The target is a glutathione S-transferase domain protein. Its site is built largely from loops, with parts of helices and strands, and combines a hydrophobic patch with several charged side chains.

Target sequence: MNEPPTEPLLHLAEAPLWEAARGTGTYEMSTRGRTLQEEGFIHLSLPHQLPGVARMLYGDGDRDLVVLVVDPARLVDPVRYEAMEPGGEEFPHLYGPLPVGAVVEVRPWRGEPLAR

The starting design is a helical minibinder of 82 residues: SYLEIAKKFFSYVMENGIDDPKEIRKLIEEVLSKLPTKKEKLAMLLMMNFVANMAIYNGGDEEKYDRVVKVIVKLIKELLAQ

Binder helix 3 lies across target Phe41, Met56 and Met84, while helix 4 runs from target Arg34 and Glu38 past Gly40 to Arg80 and Tyr95. All structures and binding changes described here are computed by a model, not measured. Each step mutates the parent, meaning the best design so far.

## Step 1: Leu46Trp

Leu46Trp is predicted to weaken binding greatly. In the parent, this helix 3 leucine nestles among target Phe41, Glu82, Met84 and His93. With tryptophan, the model finds no reliable placement for the binder, probably because the indole is too large for the space. Leucine stays.

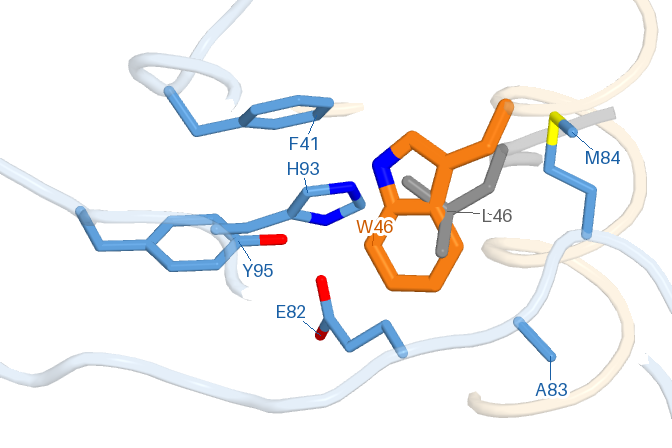
Leu46Trp, with the old side chain in gray, the new one in orange, and target residues including Phe41, Glu82, Met84 and His93 in blue. Here and below, any dashes link polar atoms that lie close in one sampled model; the text goes by what most predictions agree on, which may be fewer bonds.

## Step 2: Asn49His

Asn49His is predicted to strengthen binding. The helix 3 asparagine hydrogen-bonds to the backbone of target Glu39. Histidine keeps that bond and also rests against target Glu39 and Phe41, suggesting that its ring adds packing while remaining a polar partner. Nearby, binder Ile56 gains contact with target Arg34, and binder Tyr57 with target Thr31 and Arg34, although binder Asn53 loses its hydrogen bond to target Glu39. This variant becomes the parent.

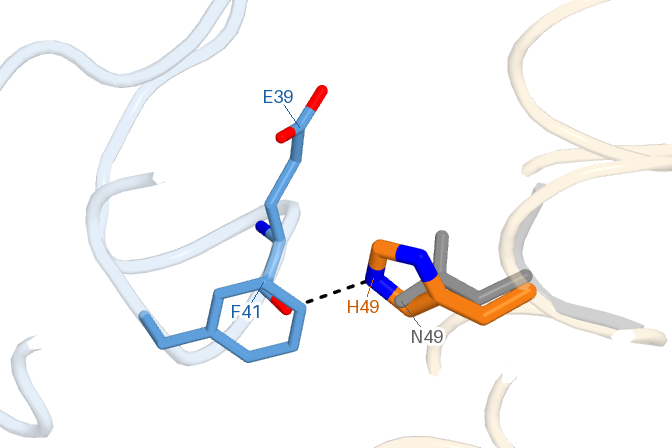
Asn49His beside target Glu39 and Phe41.

## Step 3: Tyr57Leu

Tyr57Leu is predicted to be roughly neutral. The helix 3 tyrosine touches target Thr31, Arg32, Arg34 and Leu57 and hydrogen-bonds to Glu39, whereas the new leucine reaches only Arg32. Binder Ile56 also loses target Arg34, but binder Asn53 regains its bond to target Glu39, which may offset the losses. The parent keeps tyrosine.

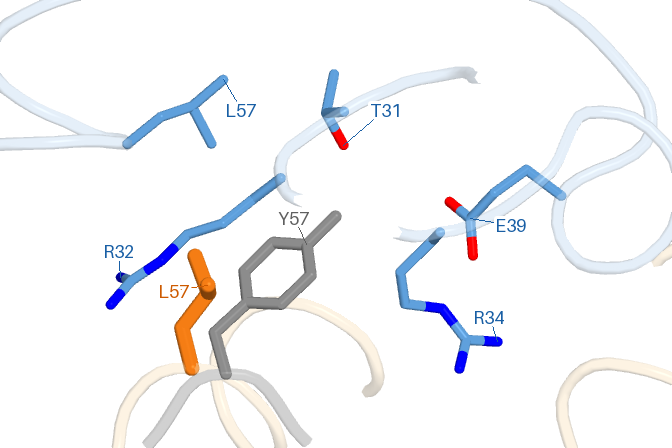
Binder Tyr57Leu with target Thr31, Arg32, Arg34, Glu39 and Leu57.

## Step 4: Asp66Glu

For Asp66Glu, the prediction is much weaker binding. Either acid at this helix 4 position forms a salt bridge with target Arg34 and sits near the negative charge of target Glu38. However, the binder shifts, separating its Ile56 from target Arg34 and its Tyr57 from target Thr31. Accommodating one extra methylene may displace the neighboring interface, and aspartate is retained.

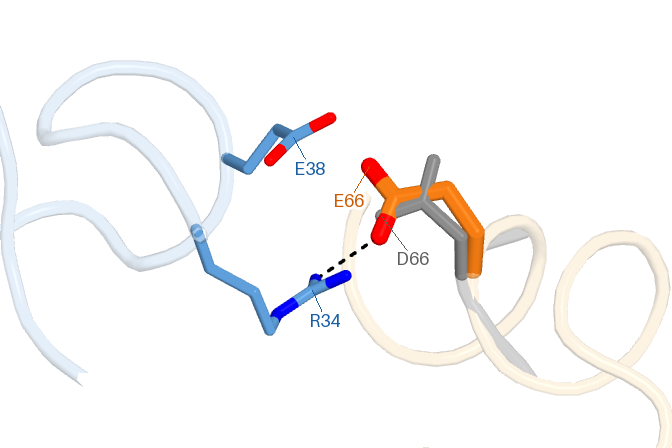
Asp66Glu near target Arg34 and Glu38.

## Step 5: Lys77Thr

Lys77Thr is predicted to be strongly deleterious. The helix 4 lysine only grazes target Gly40, yet the variant cannot be placed with confidence. So slight a contact does not explain the loss, though threonine's low helix propensity could contribute. The parent is unchanged.

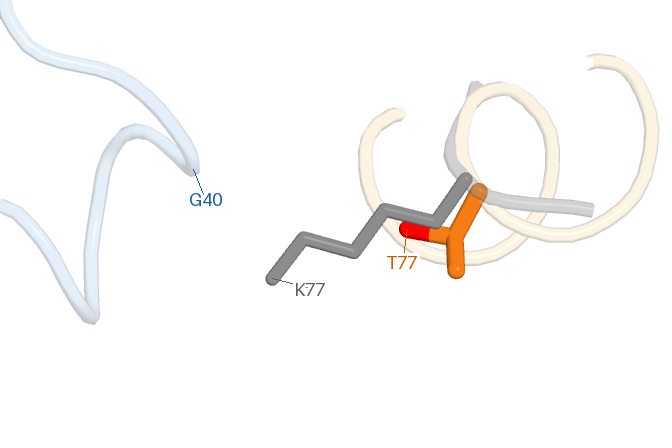
Lys77Thr overlaid on the parent's pose, next to target Gly40.

## Step 6: Phe50Ile

Predicted binding falls sharply with Phe50Ile. From helix 3, phenylalanine lies against target Met56 and Met84, whose flexible, sulfur-containing side chains suit aromatic rings. Isoleucine yields no dependable complex, perhaps because it is too short to span both methionines. Phenylalanine remains.

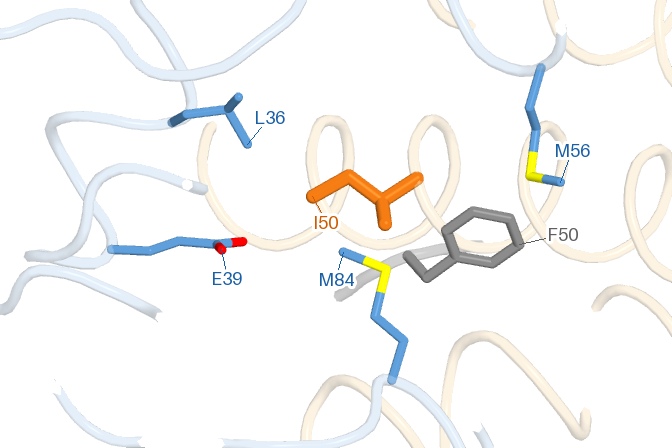
Phe50Ile with target Leu36, Glu39, Met56 and Met84.

## Step 7: Val69Glu

Val69Glu is predicted to weaken binding severely. The helix 4 valine makes only glancing contact with target Arg34 and Glu38, and glutamate leaves the binder's position uncertain. Another acid may be unwelcome near target Glu38 and binder Asp66, or a longer polar side chain may simply fit poorly. The mutation is dropped.

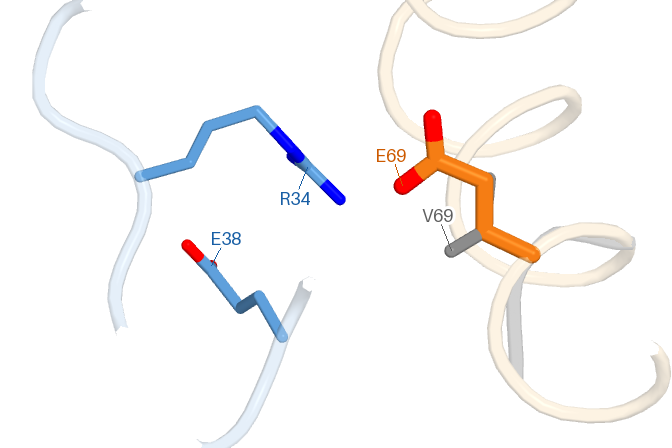
Val69Glu superimposed on the parent's pose, near target Arg34 and Glu38.

## Step 8: Lys22Glu

Lys22Glu is predicted to be beneficial. Neither residue at this helix 2 position touches the target consistently, so contacts do not explain the gain. The charge reversal might act through the binder's own stability or through longer-range electrostatics. Glu22 joins His49 in the parent.

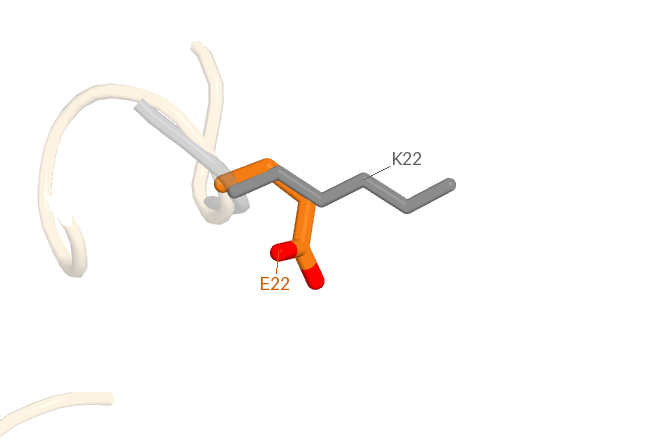
Lys22Glu, with no target residue close enough to be drawn.

## Step 9: Val69Gln

A large loss of binding is predicted for Val69Gln. Where valine merely brushes the target, glutamine hydrogen-bonds to its Arg34. Binder Leu42 also gains contact with target Glu82, and binder Tyr57 bonds to target Thr31. However, binder Asn53 and Ile56 lose their hold on target Arg34, and Asn53 also parts from target Glu39.

Since glutamine and glutamate both fare badly, length or polarity is a likelier problem than charge alone. Valine stays.

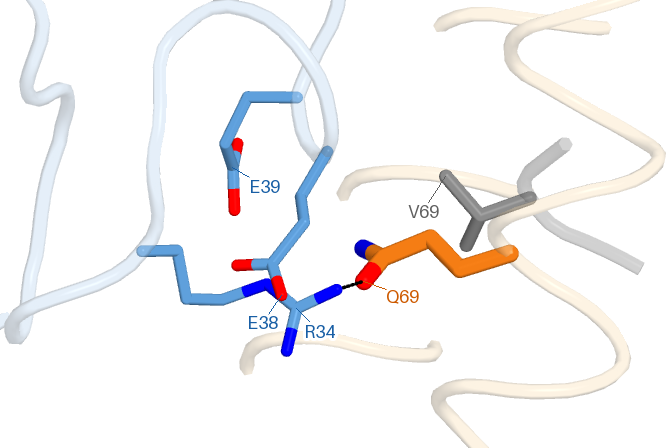
Val69Gln beside target Arg34, Glu38 and Glu39.

## Step 10: His49Phe

His49Phe is predicted to be highly deleterious. Histidine contacts target Glu39 and Phe41 and bonds to the Glu39 backbone, while the phenylalanine variant has no convincing binding mode. Asparagine and histidine both make that hydrogen bond and phenylalanine cannot, which suggests that a ring alone is insufficient. Histidine is kept.

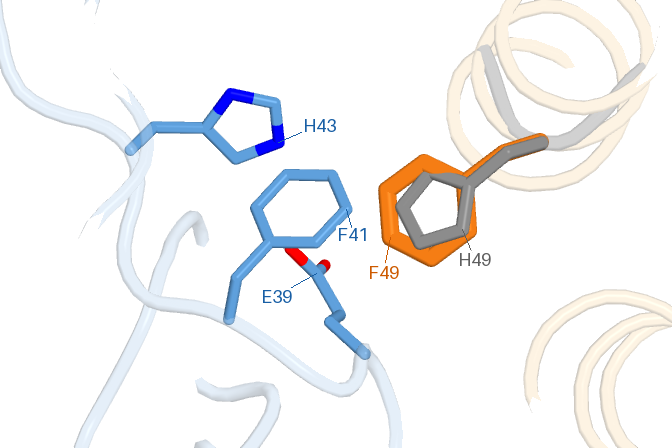
His49Phe laid over the parent's pose, with target Glu39, Phe41 and His43.

## Step 11: Met47Val

Met47Val is predicted to weaken binding substantially. The helix 3 methionine leans on target Met84, and with valine the model cannot settle on an arrangement. A short, beta-branched residue plausibly both falls short of that partner and suits the helix less well. The parent retains methionine.

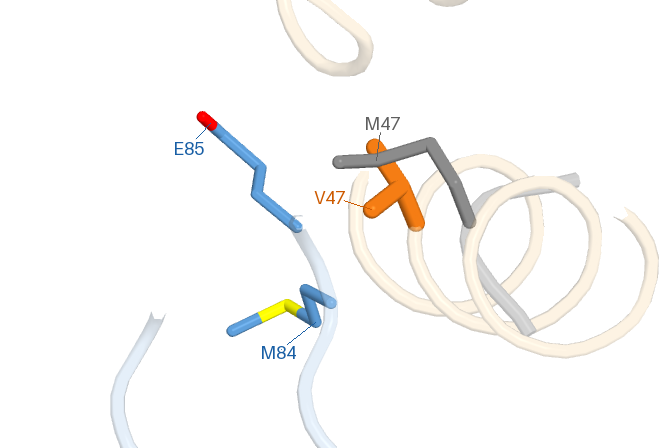
Met47Val next to target Met84 and Glu85.

## Step 12: Leu80Lys

With Leu80Lys, binding is predicted to be far weaker. The helix 4 leucine sits against target Arg80 and Tyr95. Lysine keeps the Tyr95 contact and forms a salt bridge with target Glu82, but brings its positive charge close to target Arg80. Repulsion and the cost of partly burying a charge may outweigh both the bridge and a new hydrogen bond from binder Tyr57 to target Thr31. Lysine is not adopted.

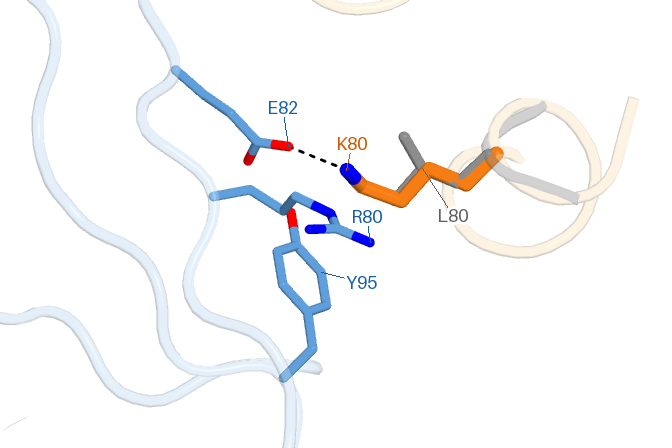
Binder Leu80Lys among target Arg80, Glu82 and Tyr95.

## Step 13: Asn53His

Asn53His is predicted to weaken binding. In the current parent, this helix 3 asparagine hydrogen-bonds to target Arg34 and touches Glu39, and histidine both bonds to and packs against each. The cost seems to fall on its neighbors. Binder Ile56 loses target Arg34, and binder Tyr57 loses a backbone hydrogen bond with target Arg32 while exchanging packing for a hydrogen bond at target Thr31. Asparagine remains.

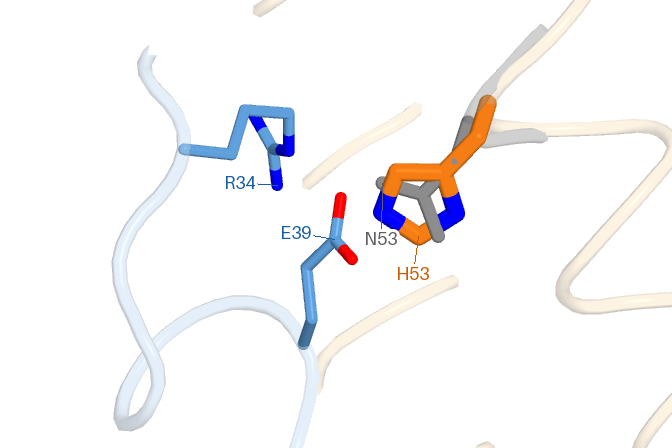
Asn53His with target Arg34 and Glu39.

## Step 14: Leu80Glu

The model predicts Leu80Glu to be strongly deleterious. Glutamate preserves leucine's contacts with target Arg80 and Tyr95 and adds a salt bridge to that arginine, but lies close to target Glu82. This mirrors lysine: either charge finds one attractive and one repulsive neighbor, a likely reason for both losses. The parent stands.

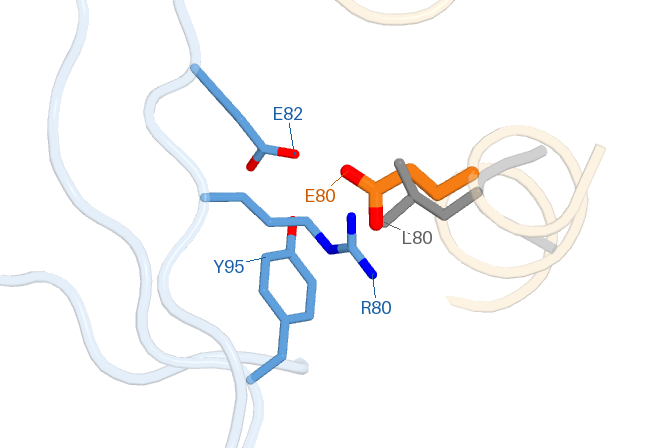
Binder Leu80Glu among target Arg80, Glu82 and Tyr95.

## Step 15: Ala43Ile

Ala43Ile brings a steep drop in predicted binding. The helix 3 alanine fits against target Met84 and Glu85, whereas isoleucine gives no trustworthy complex. The helix probably approaches this loop too closely to admit a bulky side chain. Alanine is retained.

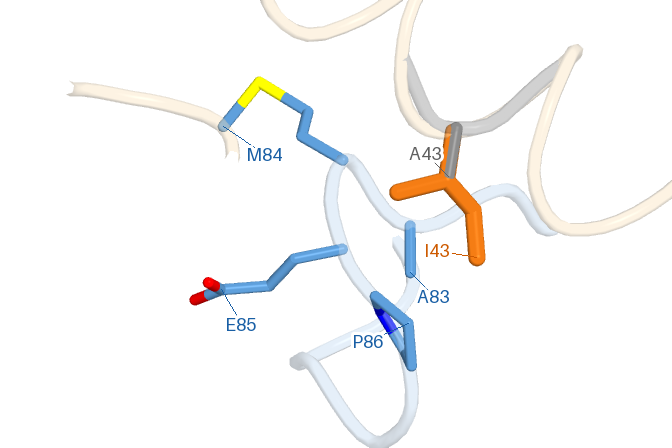
Ala43Ile placed on the parent's pose, beside target Ala83, Met84, Glu85 and Pro86.

## Step 16: Glu62Ser

Glu62Ser is predicted to leave binding essentially unchanged. The helix 4 glutamate forms a salt bridge with target Arg34 but also lies near target Glu38, while serine makes no lasting contact. Removing an attraction and a repulsion together may have little net effect. The parent keeps glutamate.

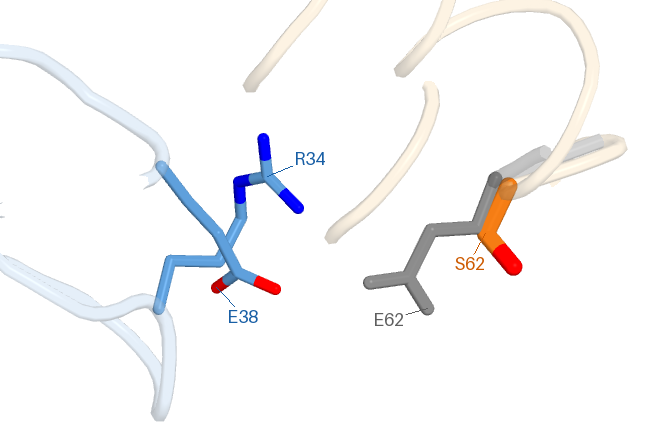
Glu62Ser near target Arg34 and Glu38.

## Step 17: Leu80His

Leu80His is predicted to strengthen binding. Like leucine, histidine rests on target Arg80 and Tyr95, and it adds a hydrogen bond to target Glu82. Being mostly uncharged at neutral pH, it probably avoids the conflict that lysine and glutamate meet here. Elsewhere, binder Asp66 is no longer close to the like charge of target Glu38. The mutation is carried forward.

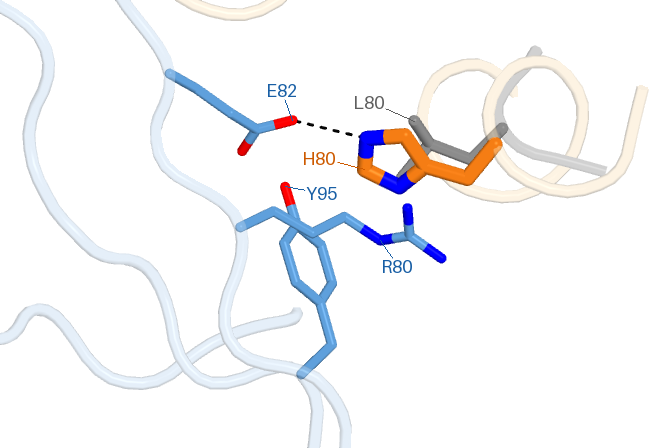
Binder Leu80His among target Arg80, Glu82 and Tyr95.

## What the target wants

The best design is Lys22Glu/Asn49His/Leu80His. It is predicted to bind far more strongly than the starting design, and its interface is modelled with confidence.

Final sequence: SYLEIAKKFFSYVMENGIDDPEEIRKLIEEVLSKLPTKKEKLAMLLMMHFVANMAIYNGGDEEKYDRVVKVIVKLIKELHAQ

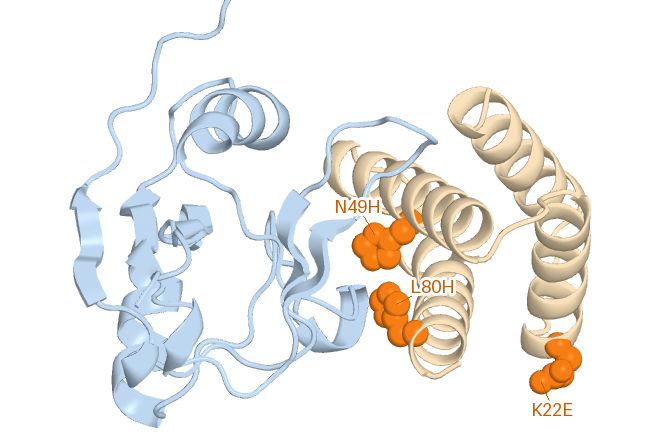
The final complex, with the target in pale blue, the binder in pale orange, and the side chains that differ from the start as orange spheres.

The predictions favor a closely fitted hydrophobic face on binder helix 3, centered on target Met84: small Ala43, medium-sized Leu46, flexible Met47 and aromatic Phe50. Added bulk at the first two positions and shorter, beta-branched residues at the last two are strongly disfavored.

At binder positions 49 and 80, they favor side chains that both pack and hydrogen-bond, with histidine the best of those tried. The choices to avoid are a purely nonpolar ring at 49 and a full charge of either sign at 80.

Around target Arg34, the model prefers the binder's compact Asn53, Asp66 and Val69 to larger replacements, even those that add hydrogen bonds. Binder positions 57 and 62 each tolerate the one substitution tried. Finally, the predictions favor Glu22 over lysine and Lys77 over threonine in the binder, so residues with little or no target contact also deserve attention.